The binder covered a surface of a SnoaL-like domain-containing protein from Actinomycetes where aromatic side chains from a helix and a strand were flanked by a proline-rich loop and a glycine-rich loop. A 64-residue minibinder, it met this surface with its first strand, its helix and its C-terminal loop.

Target sequence: MADGTRIRELVARRAEAMRSGDAAALTADYLPEAVAFTLAPPLRHAAPELTDPATLTAWFTNFDGAVDYEVRDVEVVAGGGVAFCHSLHRLSAVPRGGSGAFVLWFRSTLGLREVDGRWRIAHEHASTPFHMDGTMAAAVDLTP

Starting binder sequence: MVLLKRSNEDVTVVLERDGDDYVVIVYTPDGSTEVYRSTDKKKAENRWGIAIAAYANPGYRARR

Backbone model:
Amino acid sequence: MADGTRIRELVARRAEAMRSGDAAALTADYLPEAVAFTLAPPLRHAAPELTDPATLTAWFTNFDGAVDYEVRDVEVVAGGGVAFCHSLHRLSAVPRGGSGAFVLWFRSTLGLREVDGRWRIAHEHASTPFHMDGTMAAAVDLTP
Amino acid sequence: MVLLKRSNEDVTVVLERDGDDYVVIVYTPDGSTEVYRSTDKKKAENRWGIAIAAYANPGYRARR
């Protein structure tokens, strides 16, 4: 019953929820005060957007069929009811109207608190690097 | 010429042809941004899909 094991199970369950389109399960993991920094503007997201399953349900409608989602290199540090977890994520899906799947690798860090015996997300950060050439383009073409 | 388009209430992501280039443009209430340009159609369509996944978050609308 180690905290690291329980947090790894939360991460695995969230990957499964992504693949099944289970917006309710995903949004239930956030604390009401959670803040997210995501891949595109704006600079931050918070409740009600993070905790409303309708928001994420609408996101899933952008794609034909199931989203493919993989999490690798999960590392957890936990103690005193607080944790952080970082990992590499692979998202792949076929956008409606498109001819094939895109693939994106990005990195994620979760800040977590244990509340009422459950680990829940207080903070989420997702990003890609920039190509540090003259373009400064988002590096959406990387793989681990 | 517009080849592919995906929209929600606040965000539109377009793949279009501009001469020899394939261009991905994101339109929001704040304006537009060219996020990718390449002569490789497959790479541009891939980037179009990535832009949809990144920008089609309803939270963007709430920040307006």
């Amino acid at each position: 019953m180690a905290d690291g094991t329980r947090i790894r199970e939360l991460v695995a369950r969230r990957a499964e929820a992504m693949r099944s389109g289970d917006a309710a399960a995903l949004t239930a993991d956030y604390l009401p005060e959670a803040v997210a920094f995501t891949l595109a503007p704006p600079l931050r997201h918070a409740a009600p957007e993070l905790t409303d399953p309708a928001t994420l349900t609408a996101w899933f409608t952008n794609f034909d069929g199931a989203v493919d989602y993989e999490v690798r290199d999960v590392e957890v540090v936990a103690g005193g009811g607080v944790a952080f977890c970082h990992s590499l994520h692979r998202l792949s899906a076929v956008p409606r109207g498109g001819s094939g799947a895109f693939v994106l690798w990005f990195r994620s860090t979760l800040g977590l608190r244990e509340v009422d015996g459950r680990w829940r997300i207080a903070h989420e950060h997702a990003s890609t690097p920039f190509h540090m050439d003259g373009t400064m383009a988002a590096a959406v073409d990387l793989t681990p | 010429m517009v080849l592919l388009k995906r929209s929600n209430e606040d965000v539109t992501v377009v793949l279009e042809r501009d001469g020899d280039d394939y261009v991905v443009i994101v339109y929001t209430p704040d304006g537009s941004t060219e996020v990718y340009r390449s002569t490789d159609k497959k790479k541009a369509e891939n980037r179009w899909g990535i832009a949809i996944a990144a920008y089609a978050n309803p939270g963007y609308r709430a920040r307006r």

All structures, and all verdicts on whether binding rose, fell or held, were computed rather than measured. Each variant was made from and compared with the current lead, initially the starting binder.

## Variant 1

R6K+N46W replaced an arginine hydrogen-bonded to target T61 and N62, and a helix asparagine bonded to the backbone of target V103. The variant was predicted to bind worse. Both new side chains kept contact but lost those bonds, and tryptophan was probably a poor substitute for a small amide facing exposed backbone.

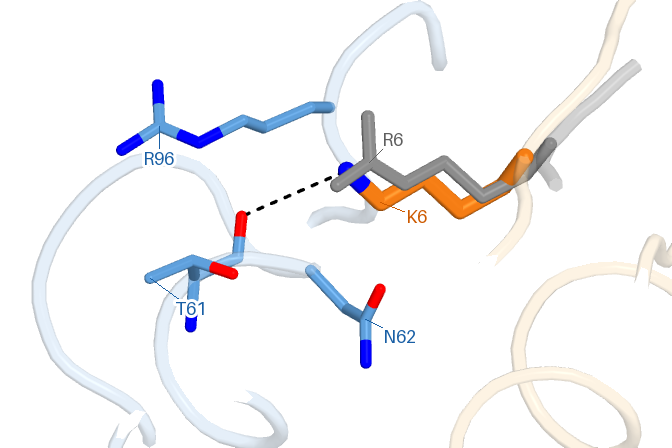
R6K beside target T61, N62 and R96, with the old side chain gray, the new one orange and target residues blue. The close-ups each come from a single predicted structure, whose polar contacts are dashed; some don't hold up in repeat predictions, and the text doesn't count them.

## Variant 2

G49W+A56V+Y60I altered a helix glycine grazing target P95 and F102, an alanine near target W59 and N62, and a loop tyrosine resting on target P41 and P42. Predicted binding was far worse. No reliable pose emerged, though tryptophan may have been too large for the glycine's space.

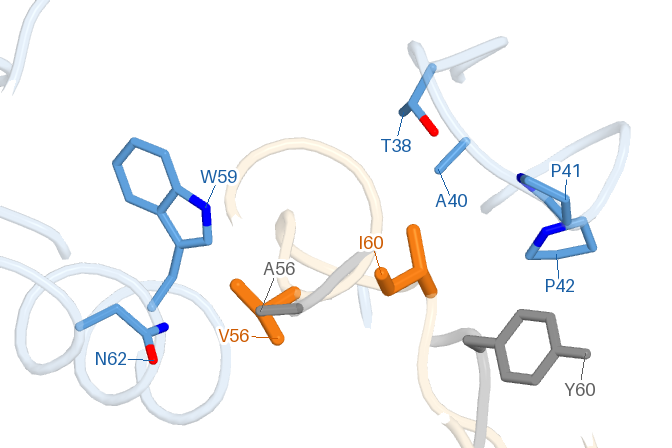
Y60I and A56V with target P41, P42, W59 and N62.

## Variant 3

N57D+Y60K+R63N changed the C-terminal loop, where N57 skimmed target T55, Y60 covered target P41 and P42, and R63 also met that second proline. This variant was predicted to bind worse. Both positions lost their proline contacts. Aromatic rings stack well against proline, making the missing tyrosine a plausible cause.

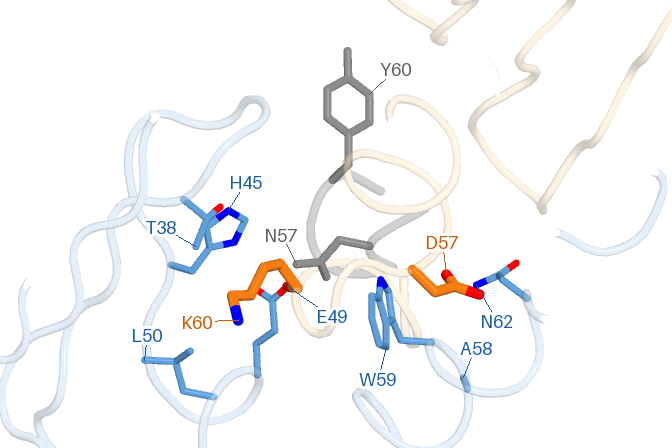
Y60K and N57D near target H45, E49 and W59, with the old binder laid onto the new pose.

## Variant 4

Before L4H+E45Y+G59K, binder E45 hydrogen-bonded to target S99, L4 brushed target G97, and G59 lay near target H45 and E49. The combination was expected to bind worse. The bonds to target S99 vanished, but H4 bonded to the target G97 backbone and K59 lay against target H45, E49 and L50. This mixed exchange identified no clear cause.

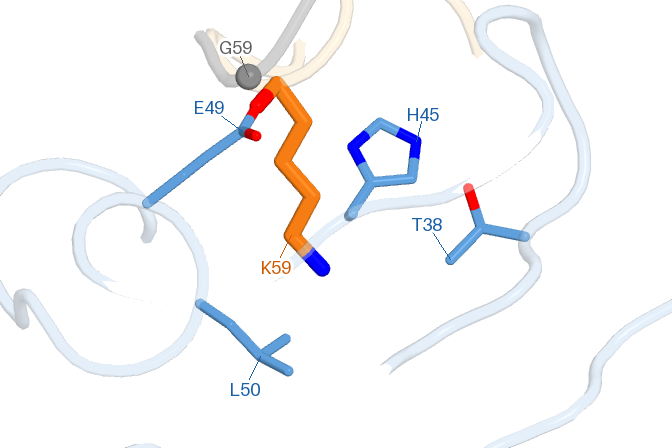
G59K with target H45, E49 and L50.

## Variant 5

R6W+N46I+I50V replaced the hydrogen-bond partners of target T61, N62 and V103, and shortened an isoleucine seated on target F102, L104 and V140. Modelled binding was far worse. W6 still bonded to target N62 and V50 kept its neighbours, but I46 lost the backbone bond. That loss, perhaps with thinner hydrophobic coverage from valine, was the likely cost.

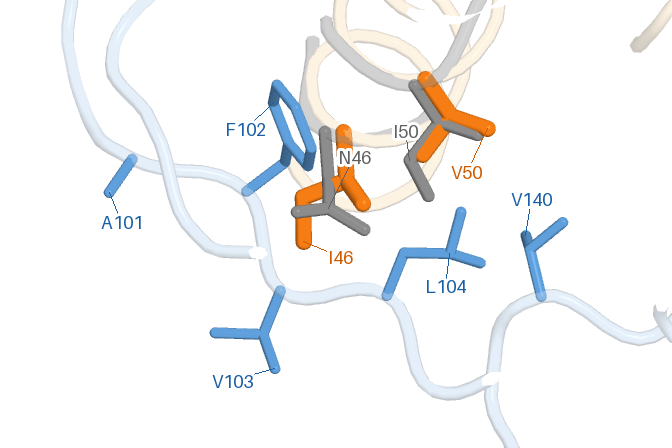
I50V and N46I with target F102, V103, L104 and V140.

## Variant 6

L4F+A62L enlarged a strand residue just reaching target G97 and a loop residue touching target E49. Predicted binding was essentially unchanged, and neither change was kept. F4 settled against target G98 and S99 while L62 retained the alanine's partner, suggesting that these polar edges offered little to larger hydrophobic groups.

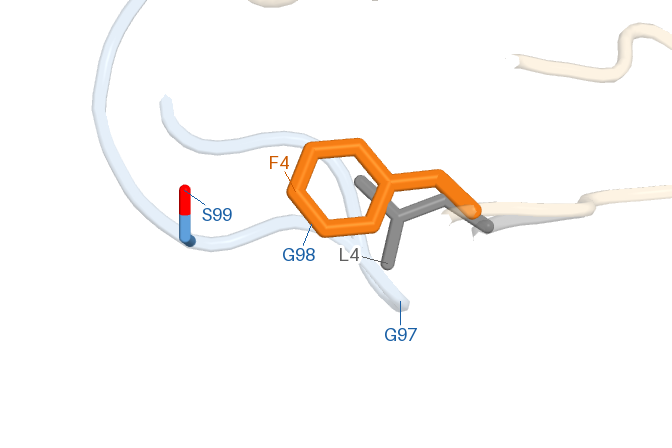
L4F beside target G97, G98 and S99.

## Variant 7

G49K+R63F replaced the helix glycine facing target P95 and F102 and the arginine on target P42. The pair was predicted to bind far worse. K49 bonded to the backbone of target S99 through A101, but the binder shifted, its R6 lost its hydrogen bonds, and its F63 found no lasting partner. Close approach of the helix probably required minimal bulk at position 49.

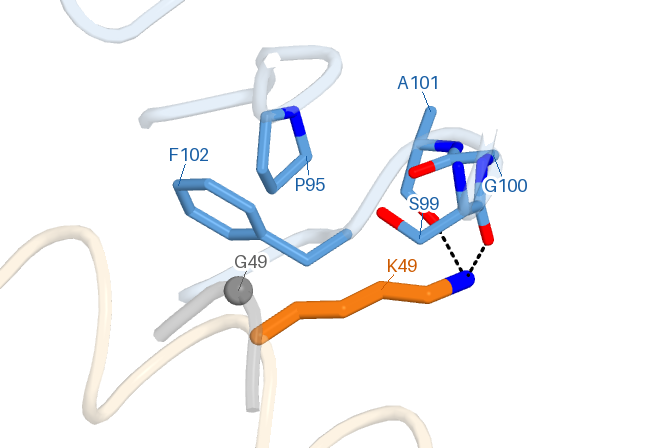
G49K with target P95 and S99 through F102.

## Variant 8

R6F+T28D+I52V changed the hydrogen-bonding arginine beside target R96, a loop threonine outside the interface, and a helix isoleucine touching target N62 and P95. Predicted to bind better, this variant became the current lead. F6 lay against target N62 and R96, V52 kept the proline contact, and the binder's A56 backbone bonded to target N62. Exchanging a repelling positive charge for a flat ring may have helped, although no change was tested alone.

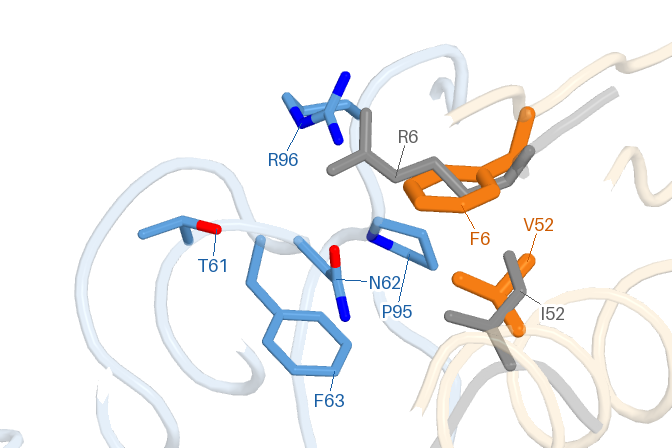
R6F and I52V with target N62, P95 and R96.

## Variant 9

K5M+F6M+N8L removed that ring from target N62 and R96, along with two nearby polar residues that lightly touched the same region. Computed binding was far worse. M6 kept the ring's partners, but binder A56 lost its backbone bond. Flexible methionine may have fitted less snugly, though the contacts did not explain so large a drop.

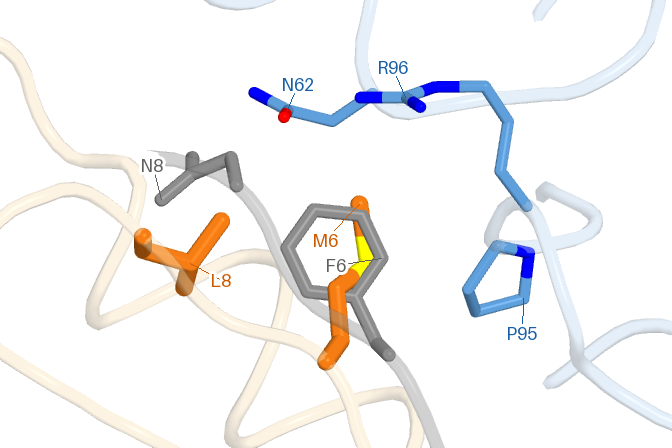
F6M and N8L near target N62, P95 and R96.

## Variant 10

N46S+I50F+V52A altered three helix residues, which respectively bonded to target V103, covered target F102, L104 and V140, and touched target P95. The result was predicted to bind far worse, and it could not be placed with confidence. Serine may have fallen short of the backbone while phenylalanine crowded the hydrophobic patch.

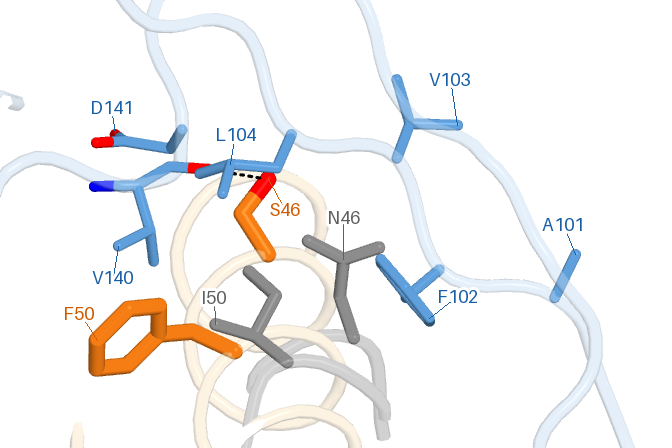
I50F and N46S with target F102, V103, L104 and V140.

## Variant 11

R47Q+A53E+P58E replaced an arginine grazing target V140, an alanine nestled against target F63 and F102, and a loop proline on target A58. Far worse binding was predicted. Without a dependable pose the cause remained uncertain, but burying a carboxylate among aromatic rings was probably costly.

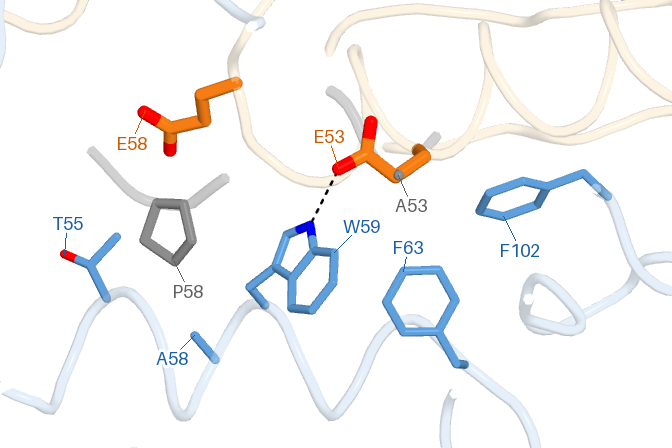
A53E and P58E with target A58, W59, F63 and F102.

## Variant 12

K41R+A56G+N57D involved a lysine away from the interface, an alanine whose backbone bonded to target N62, and an asparagine loosely touching target E49, T55 and W59. The variant was predicted to bind about equally well and was not kept. Glycine preserved the backbone bond. D57 leaned on target W59 but approached the negative target E49, effects that may have cancelled.

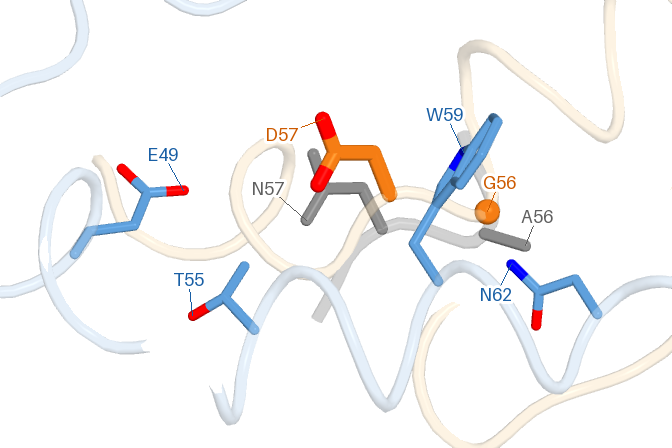
N57D and A56G with target E49, W59 and N62.

## Variant 13

N8R+R47S+A53P changed an asparagine near target N62 and R96, the arginine near target V140, and the alanine against target F63 and F102. Predicted binding became far worse. R8 bonded to target T61 and N62 but brought positive charge near target R96. P53 kept the alanine's contacts, yet binder A56 lost its bond, possibly because proline strained the helix.

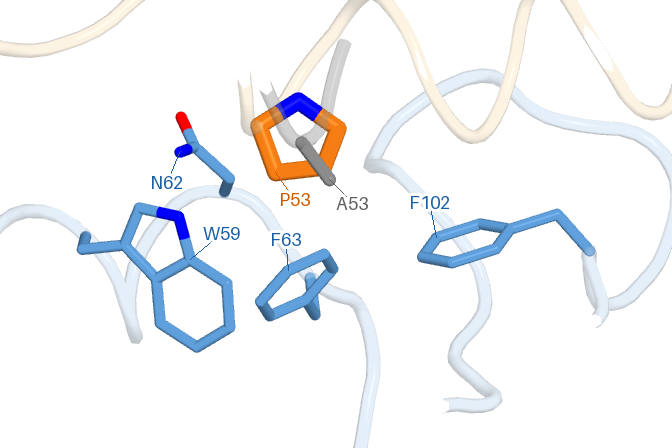
A53P among target W59, N62, F63 and F102.

## Variant 14

N46K+W48F+A56M replaced the helix residues bonded to target V103 and N62, plus a tryptophan spanning target P95 and G98. This set was expected to bind worse. K46 lost the backbone bond, F48 reached only the proline, and M56 met target M18 and W59 in a shifted pose. Any of the three could have loosened the helix's fit.

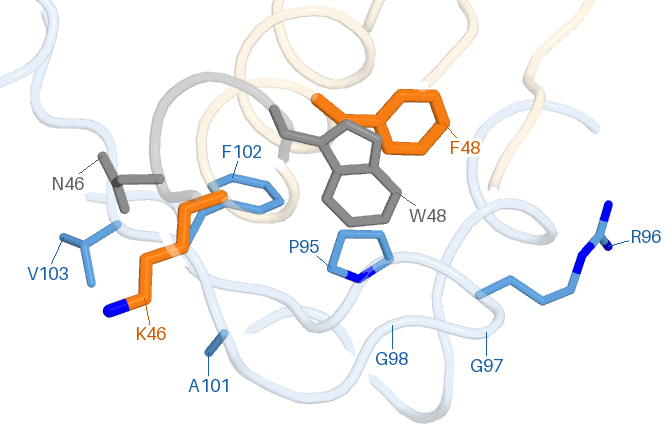
N46K and W48F with target P95, G98, F102 and V103.

## Variant 15

L4E+P29K changed a leucine skimming target G97 through S99 and a loop proline with no lasting target contact. Better binding was predicted, and both changes entered the current lead. E4 hydrogen-bonded to the backbone and side chain of target S99, whereas K29 stayed off the interface. A carboxylate plausibly suited this loop's exposed hydrogen-bond donors.

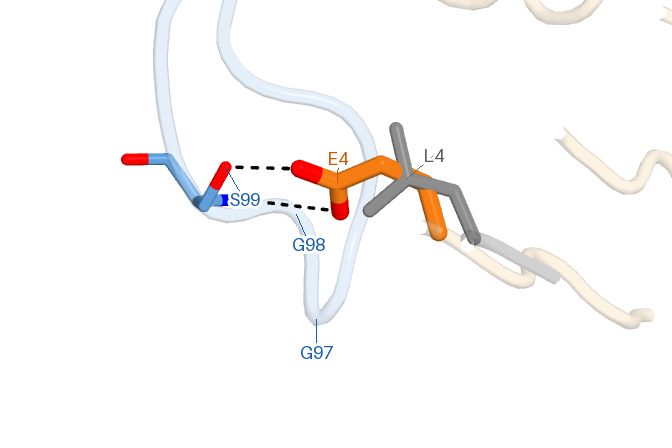
L4E beside target G97, G98 and S99.

## Variant 16

E4K+N8F+V52Y replaced residues then hydrogen-bonded to target S99 and N62, and the valine on target P95. The variant was predicted to bind worse. Both polar anchors were lost. Y52 bonded to the backbone of target N62 and R96, but binder F6 lost contact with both, suggesting that the bulky tyrosine displaced the strand.

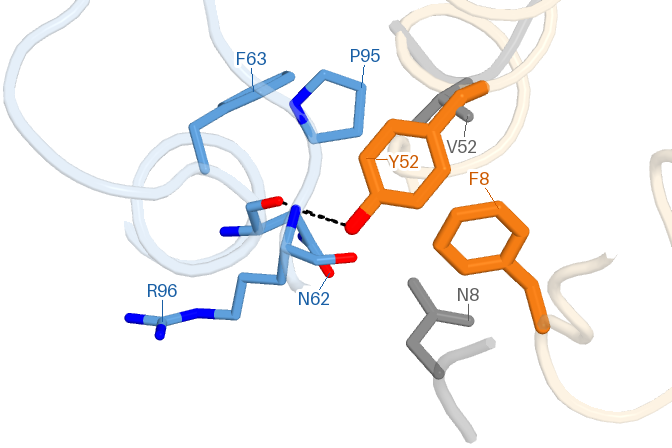
V52Y and N8F with target N62, F63, P95 and R96.

## Variant 17

N46T+A56S+R63Y altered the asparagine bonded to target V103, an alanine by then only grazing target N62, and the arginine on target P42. Modelled binding worsened. S56 bonded to target N62 and Y63 moved to target E49, while T46 scarcely reached the target strand. Losing the asparagine's bond probably outweighed the gains.

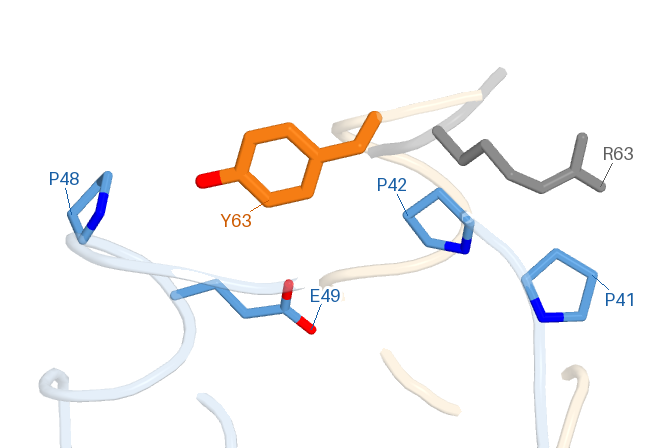
R63Y with target P41, P42, P48 and E49.

## Variant 18

F6V+W48F+N57D changed the ring on target N62 and R96, the tryptophan on target P95 and G98, and an asparagine near target W59. Together they were predicted to bind worse. V6 kept its predecessor's partners and D57 stayed peripheral, but F48 lost target G98 and binder V52 left target P95. The smaller side chains may have covered this loop less fully.

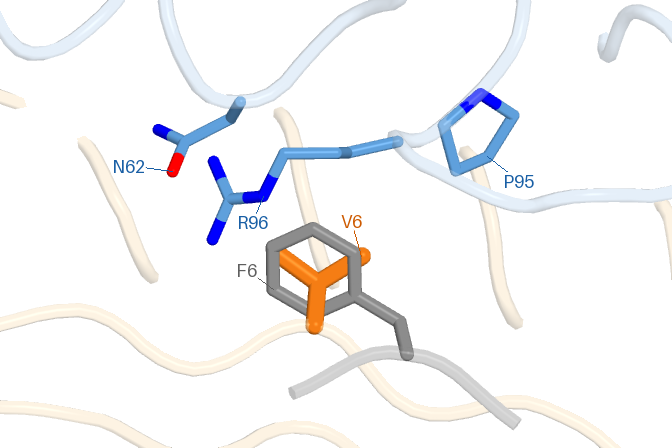
F6V with target N62, P95 and R96.

## Variant 19

D10L+G59L+R63N replaced two loop residues lacking stable target contacts and the arginine on target P42. The variant was predicted to bind better and became the current lead. L10 and N63 made no lasting contact, but L59 rested against target H45, E49 and T55, and binder R61 formed a backbone bond with target P41. Leucine probably filled unused space and helped seat the C-terminal loop, though its effect was not isolated.

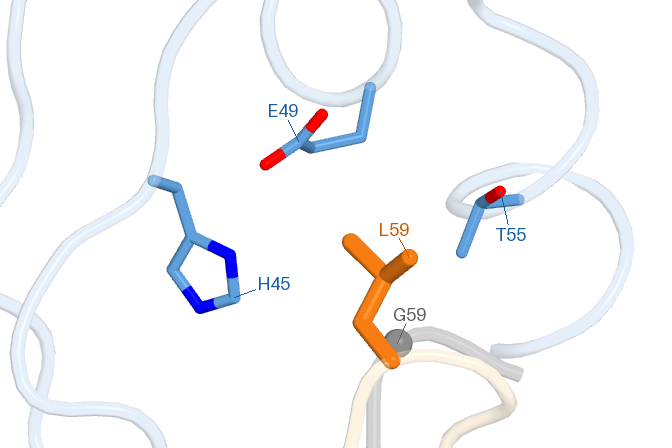
G59L with target H45, E49 and T55.

## Final design and target preferences

Variant 19 was the best overall. It carried L4E+R6F+D10L+T28D+P29K+I52V+G59L+R63N and was predicted to bind far better than the starting binder, with a confidently modelled interface.

Final binder sequence: MVLEKFSNELVTVVLERDGDDYVVIVYDKDGSTEVYRSTDKKKAENRWGIAVAAYANPLYRANR

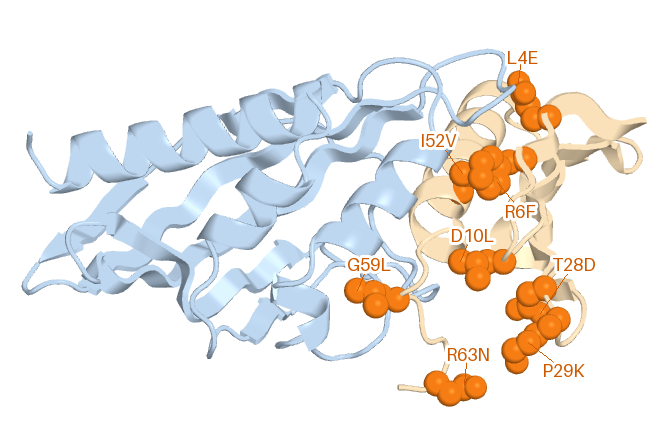
The final complex, with the target pale blue, the binder pale orange and side chains differing from the start as orange spheres.

The predictions favored a closely fitting binder helix, with N46 bonding to the target V103 backbone, I50 covering target F102, L104 and V140, W48 and a compact V52 against target P95, and very small residues at 49 and 53. On the binder's first strand and adjoining loop, they favored a hydrogen-bond acceptor at 4 for target S99, phenylalanine at 6 beside target R96, and asparagine at 8 for target N62. In the C-terminal loop, they favored leucine at 59 and an aromatic ring at 60 against target A40 and P41.

Because changes always came in groups, these preferences remained inferences. The predictions disfavored variants that replaced binder N46, added bulk at 49, put charge or proline at 53, or shrank W48, even when new contacts formed elsewhere.